# Nanobody variants against a bacterial gene transfer agent family protein

Target sequence: MMKTGQTRHICFDIGETQFPIRPKMALICQIEDEICGLPQLLQKLRGGEWTLCDLVTLVHIILAEEGASYDYYELGDHILAAGSSVYHEKVTAFIALCLGESFRKE

Starting nanobody, numbered sequentially like the target: QVQLVETGGGLVQAGGSLRLSCATSGFSIRSAFAGWYRQAPGKERELVASIILNDYTSYADSVKGRFTISRDNAKNTISLEMNSLKPDDTAVYYCNIGRFFSPGETNWGQGTQVTVSS

Predicted complex (target, then binder):
């Protein structure tokens, strides 16, 4: 039996709360309906074609579909304080995971 | 292509009300950032009200409690209800709508004039 280093979820940390987020069609459909198709979204995330408000909005959508209802502006302030680059890396990895890309710590 | 048409402006006496409307075409407004801006002669354009998603609104201090922004996804319109109008509210009002993850897309219409007489 072959073992791989593939991760099947991305963990979002909001304060001391952890949200293990897995690809689900309901979540994918919500993202694509509200933003754009995942291949295009991944390209924008990797290519710098986004704003801080875009990042907060995407994180807000992901958490809300998983049942975590944060105030939008409070979530934004938390993301800024914790480091927006951390969340950009996490959402990028999550979109890549949804598209079947291997996610490895290298 | 996104198109924006502002309507509802006019002349009104102080204390009066107006309802501005912004008709959009070319995409669904359900997931867009939407804002109303105004520009008085000789001043810079300022954000008056914004709405993100369905229920996250923000207002300039000068209009808080008097103005209400709303969105009607079925009609693809953004509205600004303006109550207790003051002469200082006199300006050309513009709507601006942007899609998330589209940082080069800024869409402005011709605006609608609001004039509040004392």
């Amino acid at each position: 039996m072959m073992k791989t280093g593939q991760t099947r979820h991305i963990c979002f940390d909001i304060g001391e709360t952890q949200f293990p987020i897995r690809p689900k069609m309901a979540l994918i459909c919500q993202i694509e309906d509200e933003i754009c198709g995942l291949p295009q979204l991944l390209q924008k995330l990797r290519g710098g074609e986004w704003t801080l408000c875009d990042l907060v909005t995407l994180v807000h959508i992901i958490l809300a579909e998983e049942g975590a209802s944060y105030d939008y502006y409070e979530l934004g302030d938390h993301i800024l304080a914790a480091g927006s680059s951390v969340y950009h890396e996490k959402v990028t990895a999550f979109i890549a995971l949804c598209l079947g890309e291997s996610f490895r710590k290298e | 292509q996104v198109q924006l048409v502002e309507t509802g402006g006019g002349l009104v006496q102080a204390g009066g009300s107006l309802r501005l409307s912004c008709a959009t075409s070319g995409f669904s407004i359900r997931s867009a950032f939407a804002g109303w801006y105004r520009q008085a002669p000789g001043k810079e354009r300022e954000l008056v009200a914004s709405i993100i998603l369905n229920d996250y609104t923000s207002y300039a201090d000068s209009v808080k409690g008097r103005f209400t922004i709303s969105r009607d996804n079925a009609k693809n319109t953004i509205s600004l209800e303006m109550n207790s109008l003051k002469p200082d509210d006199t300006a050309v009002y513009y709507c601006n709508i942007g899609r998330f993850f589209s940082p080069g897309e800024t869409n402005w219409g011709q605006g609608t004039q609001v004039t509040v007489s004392s």

All structures and outcomes here come from computed predictions, with no affinities measured.

## I52→E + S58→F

The starting binder is the current lead. It has no reliable modelled placement on the target, so its CDR2 residues I52 and S58 have no known partners. Would these mutations strengthen its predicted grip?

Result: No, the predicted grip weakens. The variant also lacks a dependable placement, so contacts cannot explain the decline.

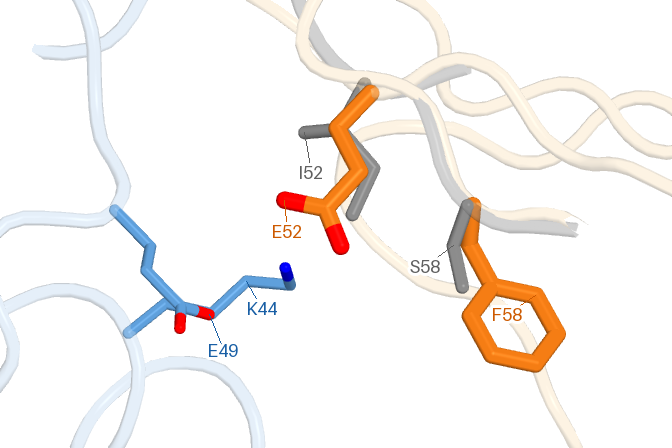
I52→E + S58→F near target K44 and E49, with the old binder laid onto the new pose; old side chains are gray, new ones orange and target residues blue. Here and below, any dashes link polar atoms that lie close in one sampled model; a bond that most other predictions lack is treated as absent in the text.

## R30→N + S102→R

This variant removes an arginine from CDR1 and introduces one in CDR3, at binder positions with no established contacts. Does the exchange improve predicted binding?

Result: No, it makes predicted binding worse. Net charge is unchanged, and the complex remains too uncertain to suggest a cause.

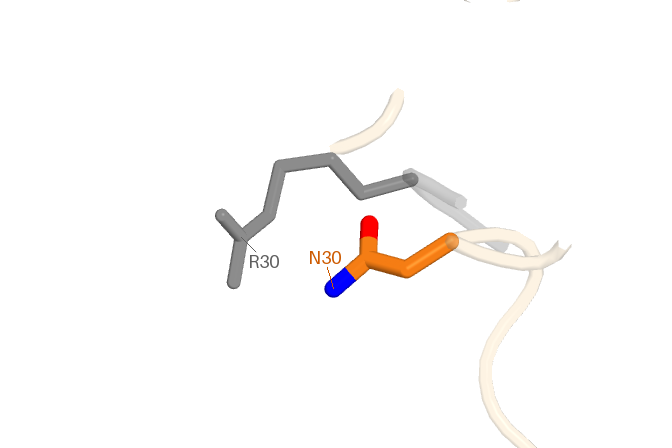
R30→N, with the old binder laid onto the new pose and no target residue close enough to draw.

## S58→G + F101→W

The binder loses a small CDR2 side chain and gains a larger aromatic ring in CDR3. Neither original residue has known partners. Does this weaken the modelled interaction?

Result: Yes, the modelled interaction weakens. No trustworthy binding arrangement emerges, leaving each mutation's part unclear.

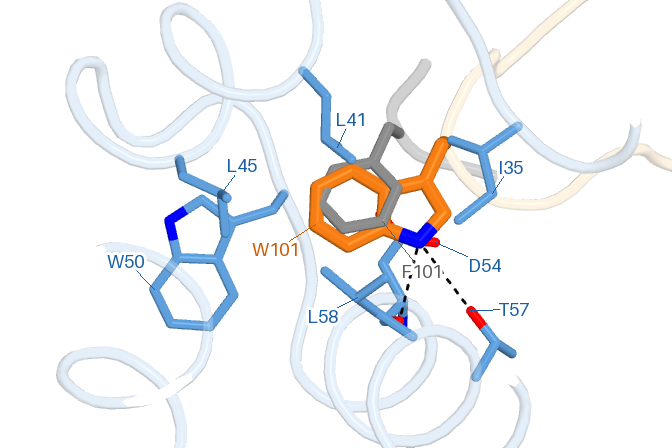
F101→W with target I35, L41, L45, W50, D54, T57 and L58.

## S58→H + R99→P

Binder S58 in CDR2 and R99 in CDR3 likewise have no assigned contacts. Hypothetically, would histidine and proline here make predicted binding worse or better?

Result: Worse, and the placement stays unresolved. Proline restricts the backbone and removes a hydrogen-bond donor, which might hamper CDR3, but no contacts confirm this.

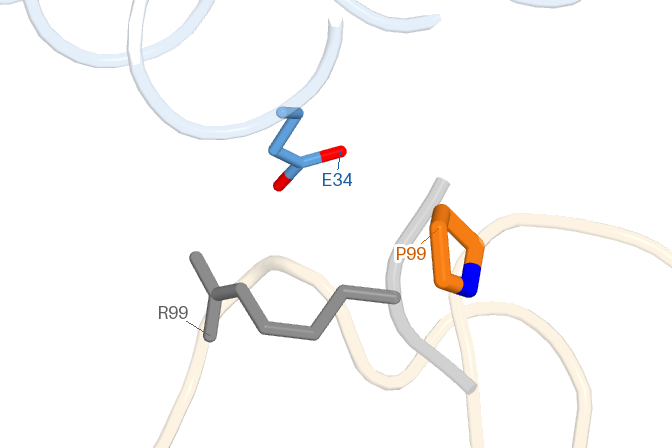
R99→P near target E34, with the old binder laid onto the new pose.

## F33→R + P103→G

A CDR1 aromatic becomes positively charged, and a rigid CDR3 residue becomes flexible. Neither binder position has known target partners. Evaluate the pair: is the predicted binder better, worse or equivalent?

Result: A better binder in the model, and now the current lead. A credible interface appears, although binder R33 only grazes target C53 and G103 makes no consistent contact. The benefit may be indirect, perhaps through loop shape or attraction to the acidic target, and cannot be assigned to either mutation.

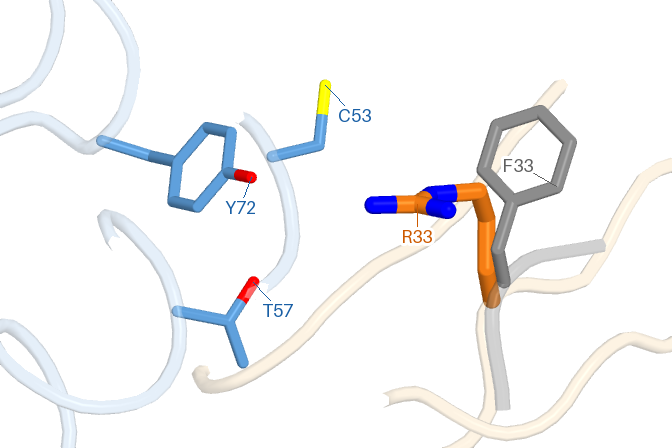
F33→R with target C53, T57 and Y72.

## L53→Q + R99→I

In the current lead, CDR2 residue L53 rests against target T57, H60 and Y72, while CDR3 residue R99 hydrogen-bonds to the backbone of target I35. Do these mutations render the binder less effective in the prediction?

Result: Yes, it is predicted to be less effective, and its placement becomes uncertain. Glutamine may suit the ring-lined surface less well than leucine, and isoleucine's side chain cannot donate a hydrogen bond. Either could matter.

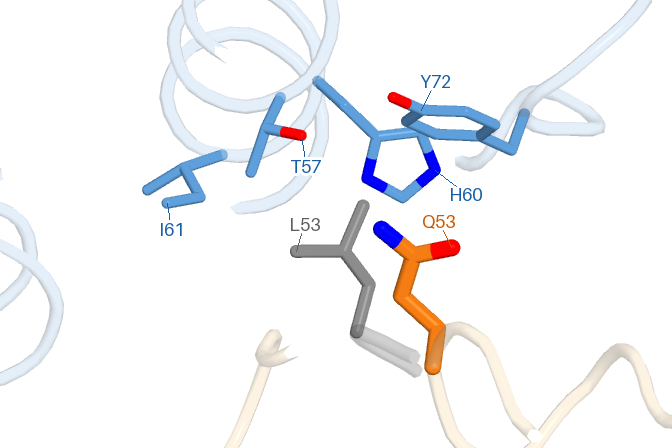
L53→Q with target T57, H60, I61 and Y72.

## R33→S + Y56→L

Binder R33 lightly brushes target C53, and Y56 in CDR2 lies against target D71 and Y73. Would serine and leucine strengthen the predicted grip?

Result: No, the predicted grip is far weaker, with no dependable arrangement left. Leucine offers neither a ring nor a polar group to this acidic and aromatic patch. Losing R33 may also cost more than its faint contact suggests.

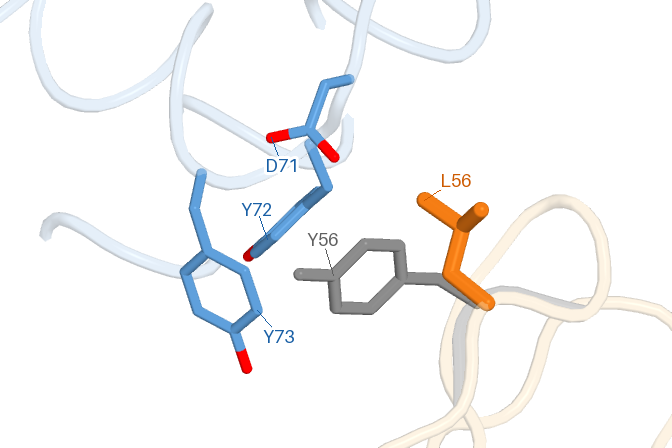
Y56→L beside target D71, Y72 and Y73, with the variant laid onto the earlier design's pose.

## R33→W + I52→W

Binder R33 sits at the edge of target C53, while I52 in CDR2 leans on target Y72. Does placing tryptophan at both positions improve predicted binding?

Result: No, it makes predicted binding much worse. The model can no longer place the binder reliably. The bulky rings may crowd the approach to target Y72, or the missing positive charge may be responsible.

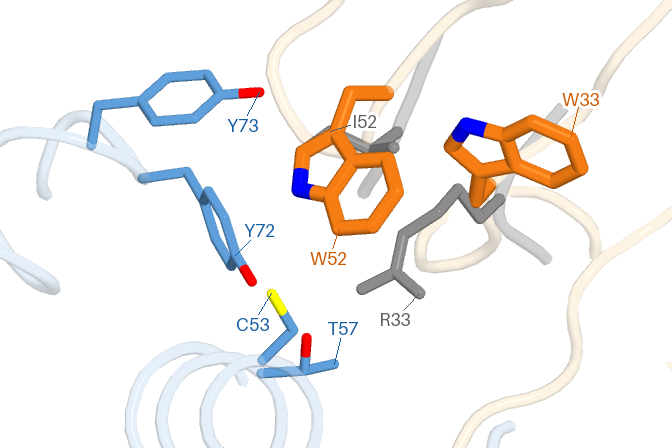
R33→W + I52→W with target C53, T57, Y72 and Y73.

## Y56→Q + F100→M

Binder Y56 contacts target D71 and Y73, and F100 in CDR3 contacts target T57. Does replacing both rings with flexible side chains weaken the modelled interaction?

Result: No, the modelled interaction is essentially unaffected, and the current lead stays. Binder Q56 hydrogen-bonds to target D71 and the Y72 backbone, while M100 lies against target I35, D54 and T57. Elsewhere, binder R30 meets target E34, S31 hydrogen-bonds to it, and I52 reaches target Y73. These gains may simply offset the lost aromatic surface.

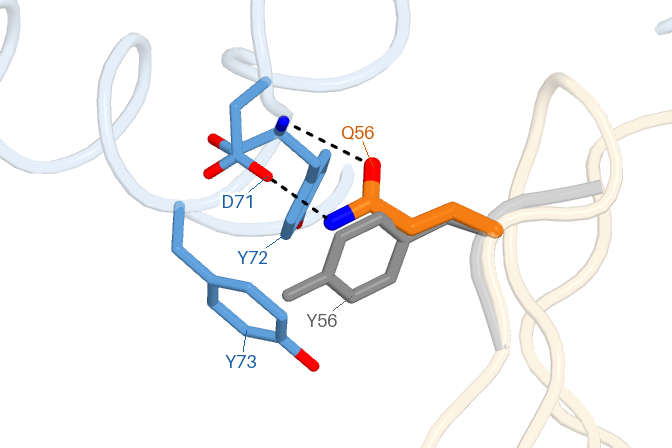
Y56→Q with target D71, Y72 and Y73.

## R33→Y + I52→Y

The current lead still has R33 skimming target C53 and I52 against target Y72. Hypothetically, would tyrosines at these binder positions make predicted binding worse or better?

Result: Far worse, with no convincing placement. As with tryptophan, added bulk or lost charge could be the cause. Every replacement of binder R33 has accompanied a large decline, but always alongside another mutation.

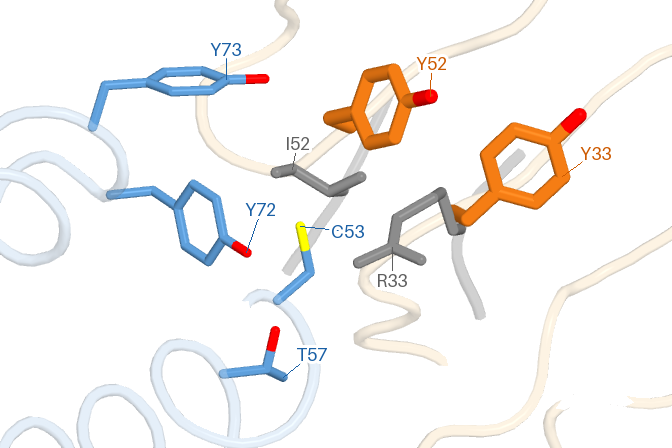
R33→Y + I52→Y with target C53, T57, Y72 and Y73.

## N54→I + F101→R

Binder N54 in CDR2 makes only glancing contact with target H60. F101 in CDR3 nestles among target I35, L41, L45, W50, D54 and L58, and forms backbone hydrogen bonds with target K44 and D54. Evaluate these mutations: better, worse or equivalent predicted binding?

Result: A far worse binder in the model, with no settled position. Putting charged arginine into a largely hydrophobic pocket is the likeliest cause, though N54→I may contribute.

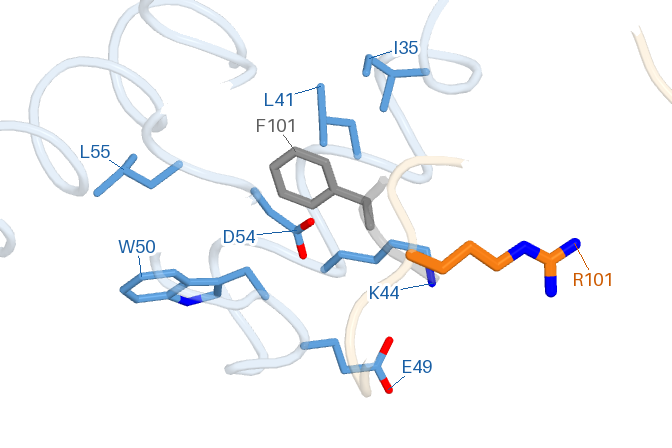
F101→R with target I35, L41, K44, E49, W50, D54 and L55.

## S31→Y + F100→H

Binder S31 in CDR1 touches target E34, and F100 touches target T57. Do tyrosine and histidine render the binder less effective in the prediction?

Result: No, it is predicted to be more effective, and both mutations enter the current lead. Binder Y31 spreads across target E34, T57, H60 and I61, hydrogen-bonding to H60. Binder H100 contacts target C53, D54 and T57, hydrogen-bonding to D54 and T57. New hydrogen bonds also join binder S28 to target E34, binder Y56 to target D71, and binder R99 to the target D33 backbone. Rings with polar groups plausibly suit this partly polar helical surface, though their contributions cannot be separated.

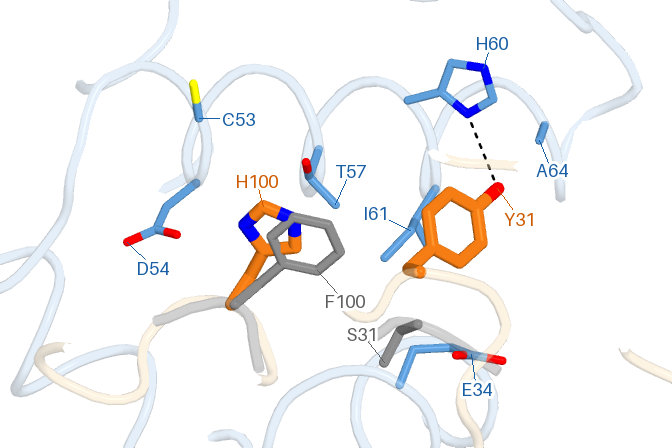
S31→Y + F100→H with target E34, C53, D54, T57, H60, I61 and A64.

## Y31→S + E105→A

Binder Y31 covers target E34, T57, H60 and I61 and hydrogen-bonds to H60. E105 in CDR3 has no lasting target contact. Would restoring serine and removing this acid strengthen the predicted grip?

Result: Yes, it greatly strengthens predicted binding, making this variant the current lead. Binder S31 hydrogen-bonds to target E34 through both backbone and side chain, and touches target I61. Binder S28 trades its hydrogen bond to target E34 for a backbone-to-backbone bond with target D33, settling against both residues. Binder Y56 loses contact with target Y72, and R99 loses its bond to target D33.

The smaller serine may let CDR1 sit closer. Binder A105 makes no persistent contact, but removing a negative charge could ease repulsion from the acidic target. Either or both may explain the gain.

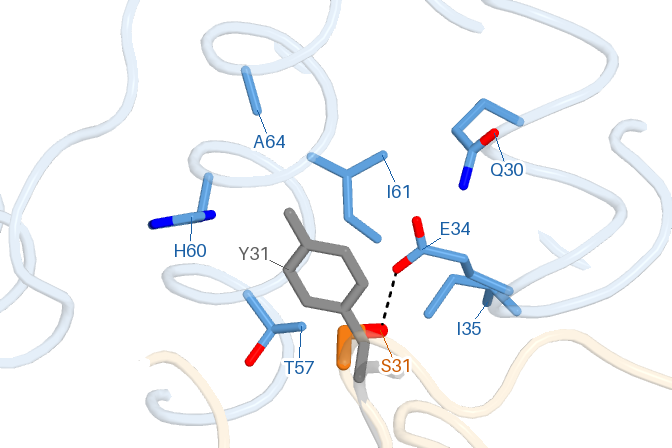
Y31→S with target Q30, E34, I35, T57, H60, I61 and A64.

## Y56→L + F101→Y

Binder Y56 now hydrogen-bonds to target D71 and rests against D71 and Y73. Binder F101 fills the pocket of target I35, L41, K44, L45, W50, D54 and L58. Do these mutations improve predicted binding?

Result: No, predicted binding is much worse, and the placement becomes unreliable. Leucine cannot keep the side-chain hydrogen bond, and tyrosine's hydroxyl may fit poorly in the hydrophobic pocket.

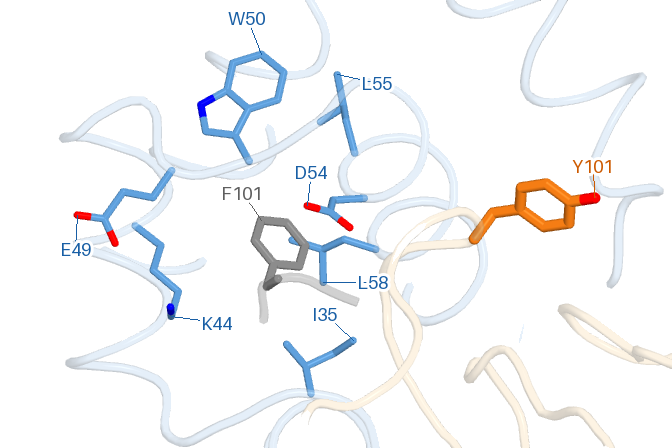
F101→Y among target I35, K44, E49, W50, D54, L55 and L58, with the variant laid onto the earlier design's pose.

## R30→G + L53→F

Binder R30 lies against target E34 and forms a salt bridge with it, while L53 contacts target H60 and Y72. Do glycine and phenylalanine weaken the modelled interaction?

Result: Yes, the modelled interaction weakens sharply. Binder G30 only grazes target E34, and the salt bridge is gone. Binder F53 touches target T57, H60 and Y72, but binder N54 loses its hydrogen bond to the target Y72 backbone, and Y56 lets go of target D71. The larger ring may displace CDR2, compounding the loss in CDR1.

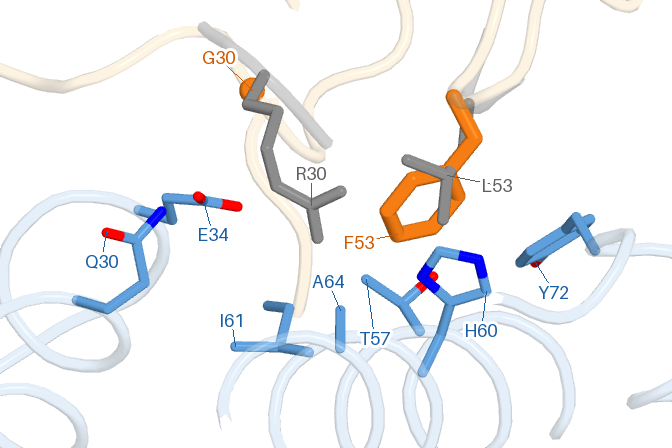
R30→G + L53→F with target Q30, E34, T57, H60, I61, A64 and Y72.

## N54→Q + F101→Y

Binder N54 sits against target D71 and Y72 and hydrogen-bonds to the Y72 backbone. Binder F101 occupies the pocket around target L45 and W50. Hypothetically, would these conservative mutations make predicted binding worse or better?

Result: Far worse, with no credible placement. Both variants containing F101→Y fare badly, casting suspicion on the hydroxyl without isolating it. Glutamine's extra length could also misalign the backbone hydrogen bond.

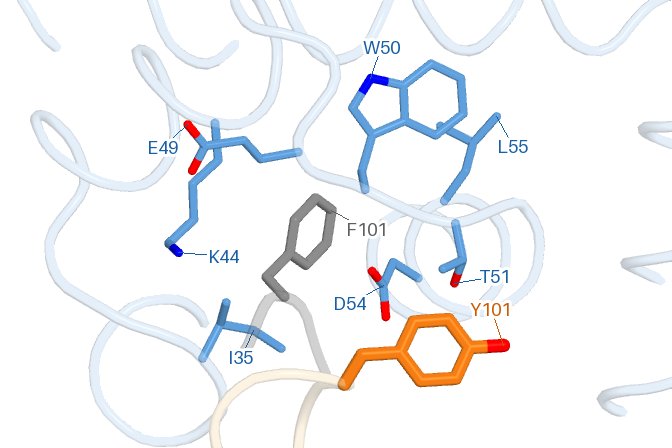
F101→Y among target I35, K44, E49, W50, T51, D54 and L55, with the variant laid onto the earlier design's pose.

## N54→S + Y56→G

Together, binder N54 and Y56 cover target D71, Y72 and Y73, hydrogen-bonding to D71 and the Y72 backbone. Evaluate shrinking both: better, worse or equivalent predicted binding?

Result: A far worse binder in the model. Binder S54 makes no sustained contact, and G56 merely brushes target Y73. In CDR1, binder S28 also loses its backbone bond to target D33 and its contact with target E34. The shorter residues probably cannot hold this patch, letting the whole binder shift.

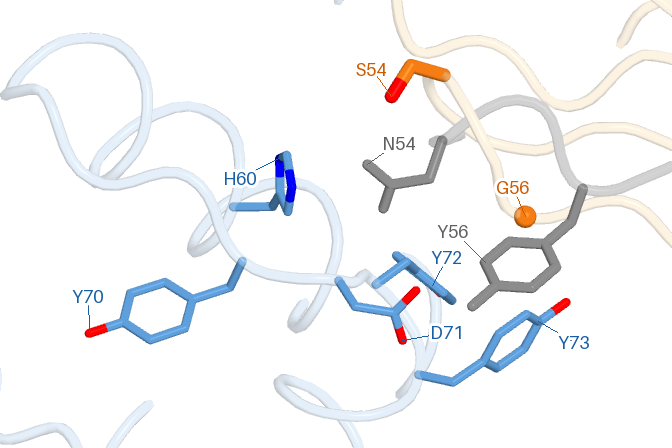
N54→S + Y56→G with target H60, Y70, D71, Y72 and Y73.

## What this target wants from a binder

The best design carries F33→R + F100→H + P103→G + E105→A, with S31 restored. It has a confidently modelled interface and is predicted to bind far better than the start.

Final sequence: QVQLVETGGGLVQAGGSLRLSCATSGFSIRSARAGWYRQAPGKERELVASIILNDYTSYADSVKGRFTISRDNAKNTISLEMNSLKPDDTAVYYCNIGRHFSGGATNWGQGTQVTVSS

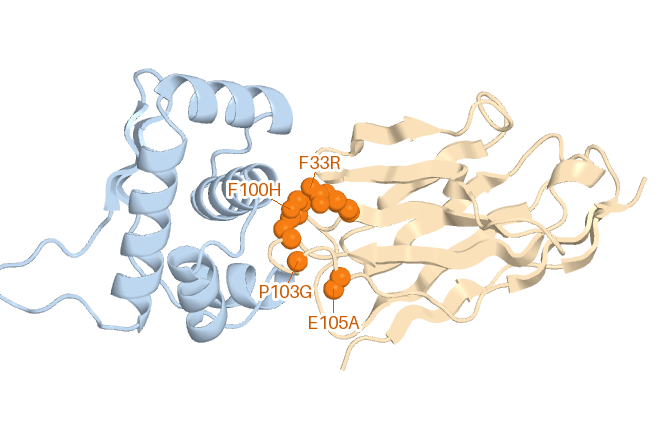
The final complex, with the target pale blue, the binder pale orange and side chains differing from the start as orange spheres.

In CDR3, the predictions favor phenylalanine at binder position 101, filling the hydrophobic pocket of target I35, L41, L45, W50 and L58. Beside it, a polar ring at binder position 100 hydrogen-bonds to target D54 and T57, while binder R99 engages the target I35 backbone.

In CDR1, they favor small polar residues at binder positions 28 and 31 and a positive charge at 30, facing acidic target D33 and E34. In CDR2, aliphatic binder I52 and L53 meet target Y72, while N54 and Y56 supply hydrogen bonds and surface contact along target D71 to Y73. Glutamine at binder position 56 appears tolerable alongside F100→M. Binder R33, G103 and A105 accompany predicted gains that direct contacts do not explain.

The predictions discourage replacing binder R33 or F101, putting aromatic bulk at 52 or 53, removing the R30 salt bridge, and stripping polar reach from 54 and 56. Because the mutations come in pairs, each single-position preference remains an inference.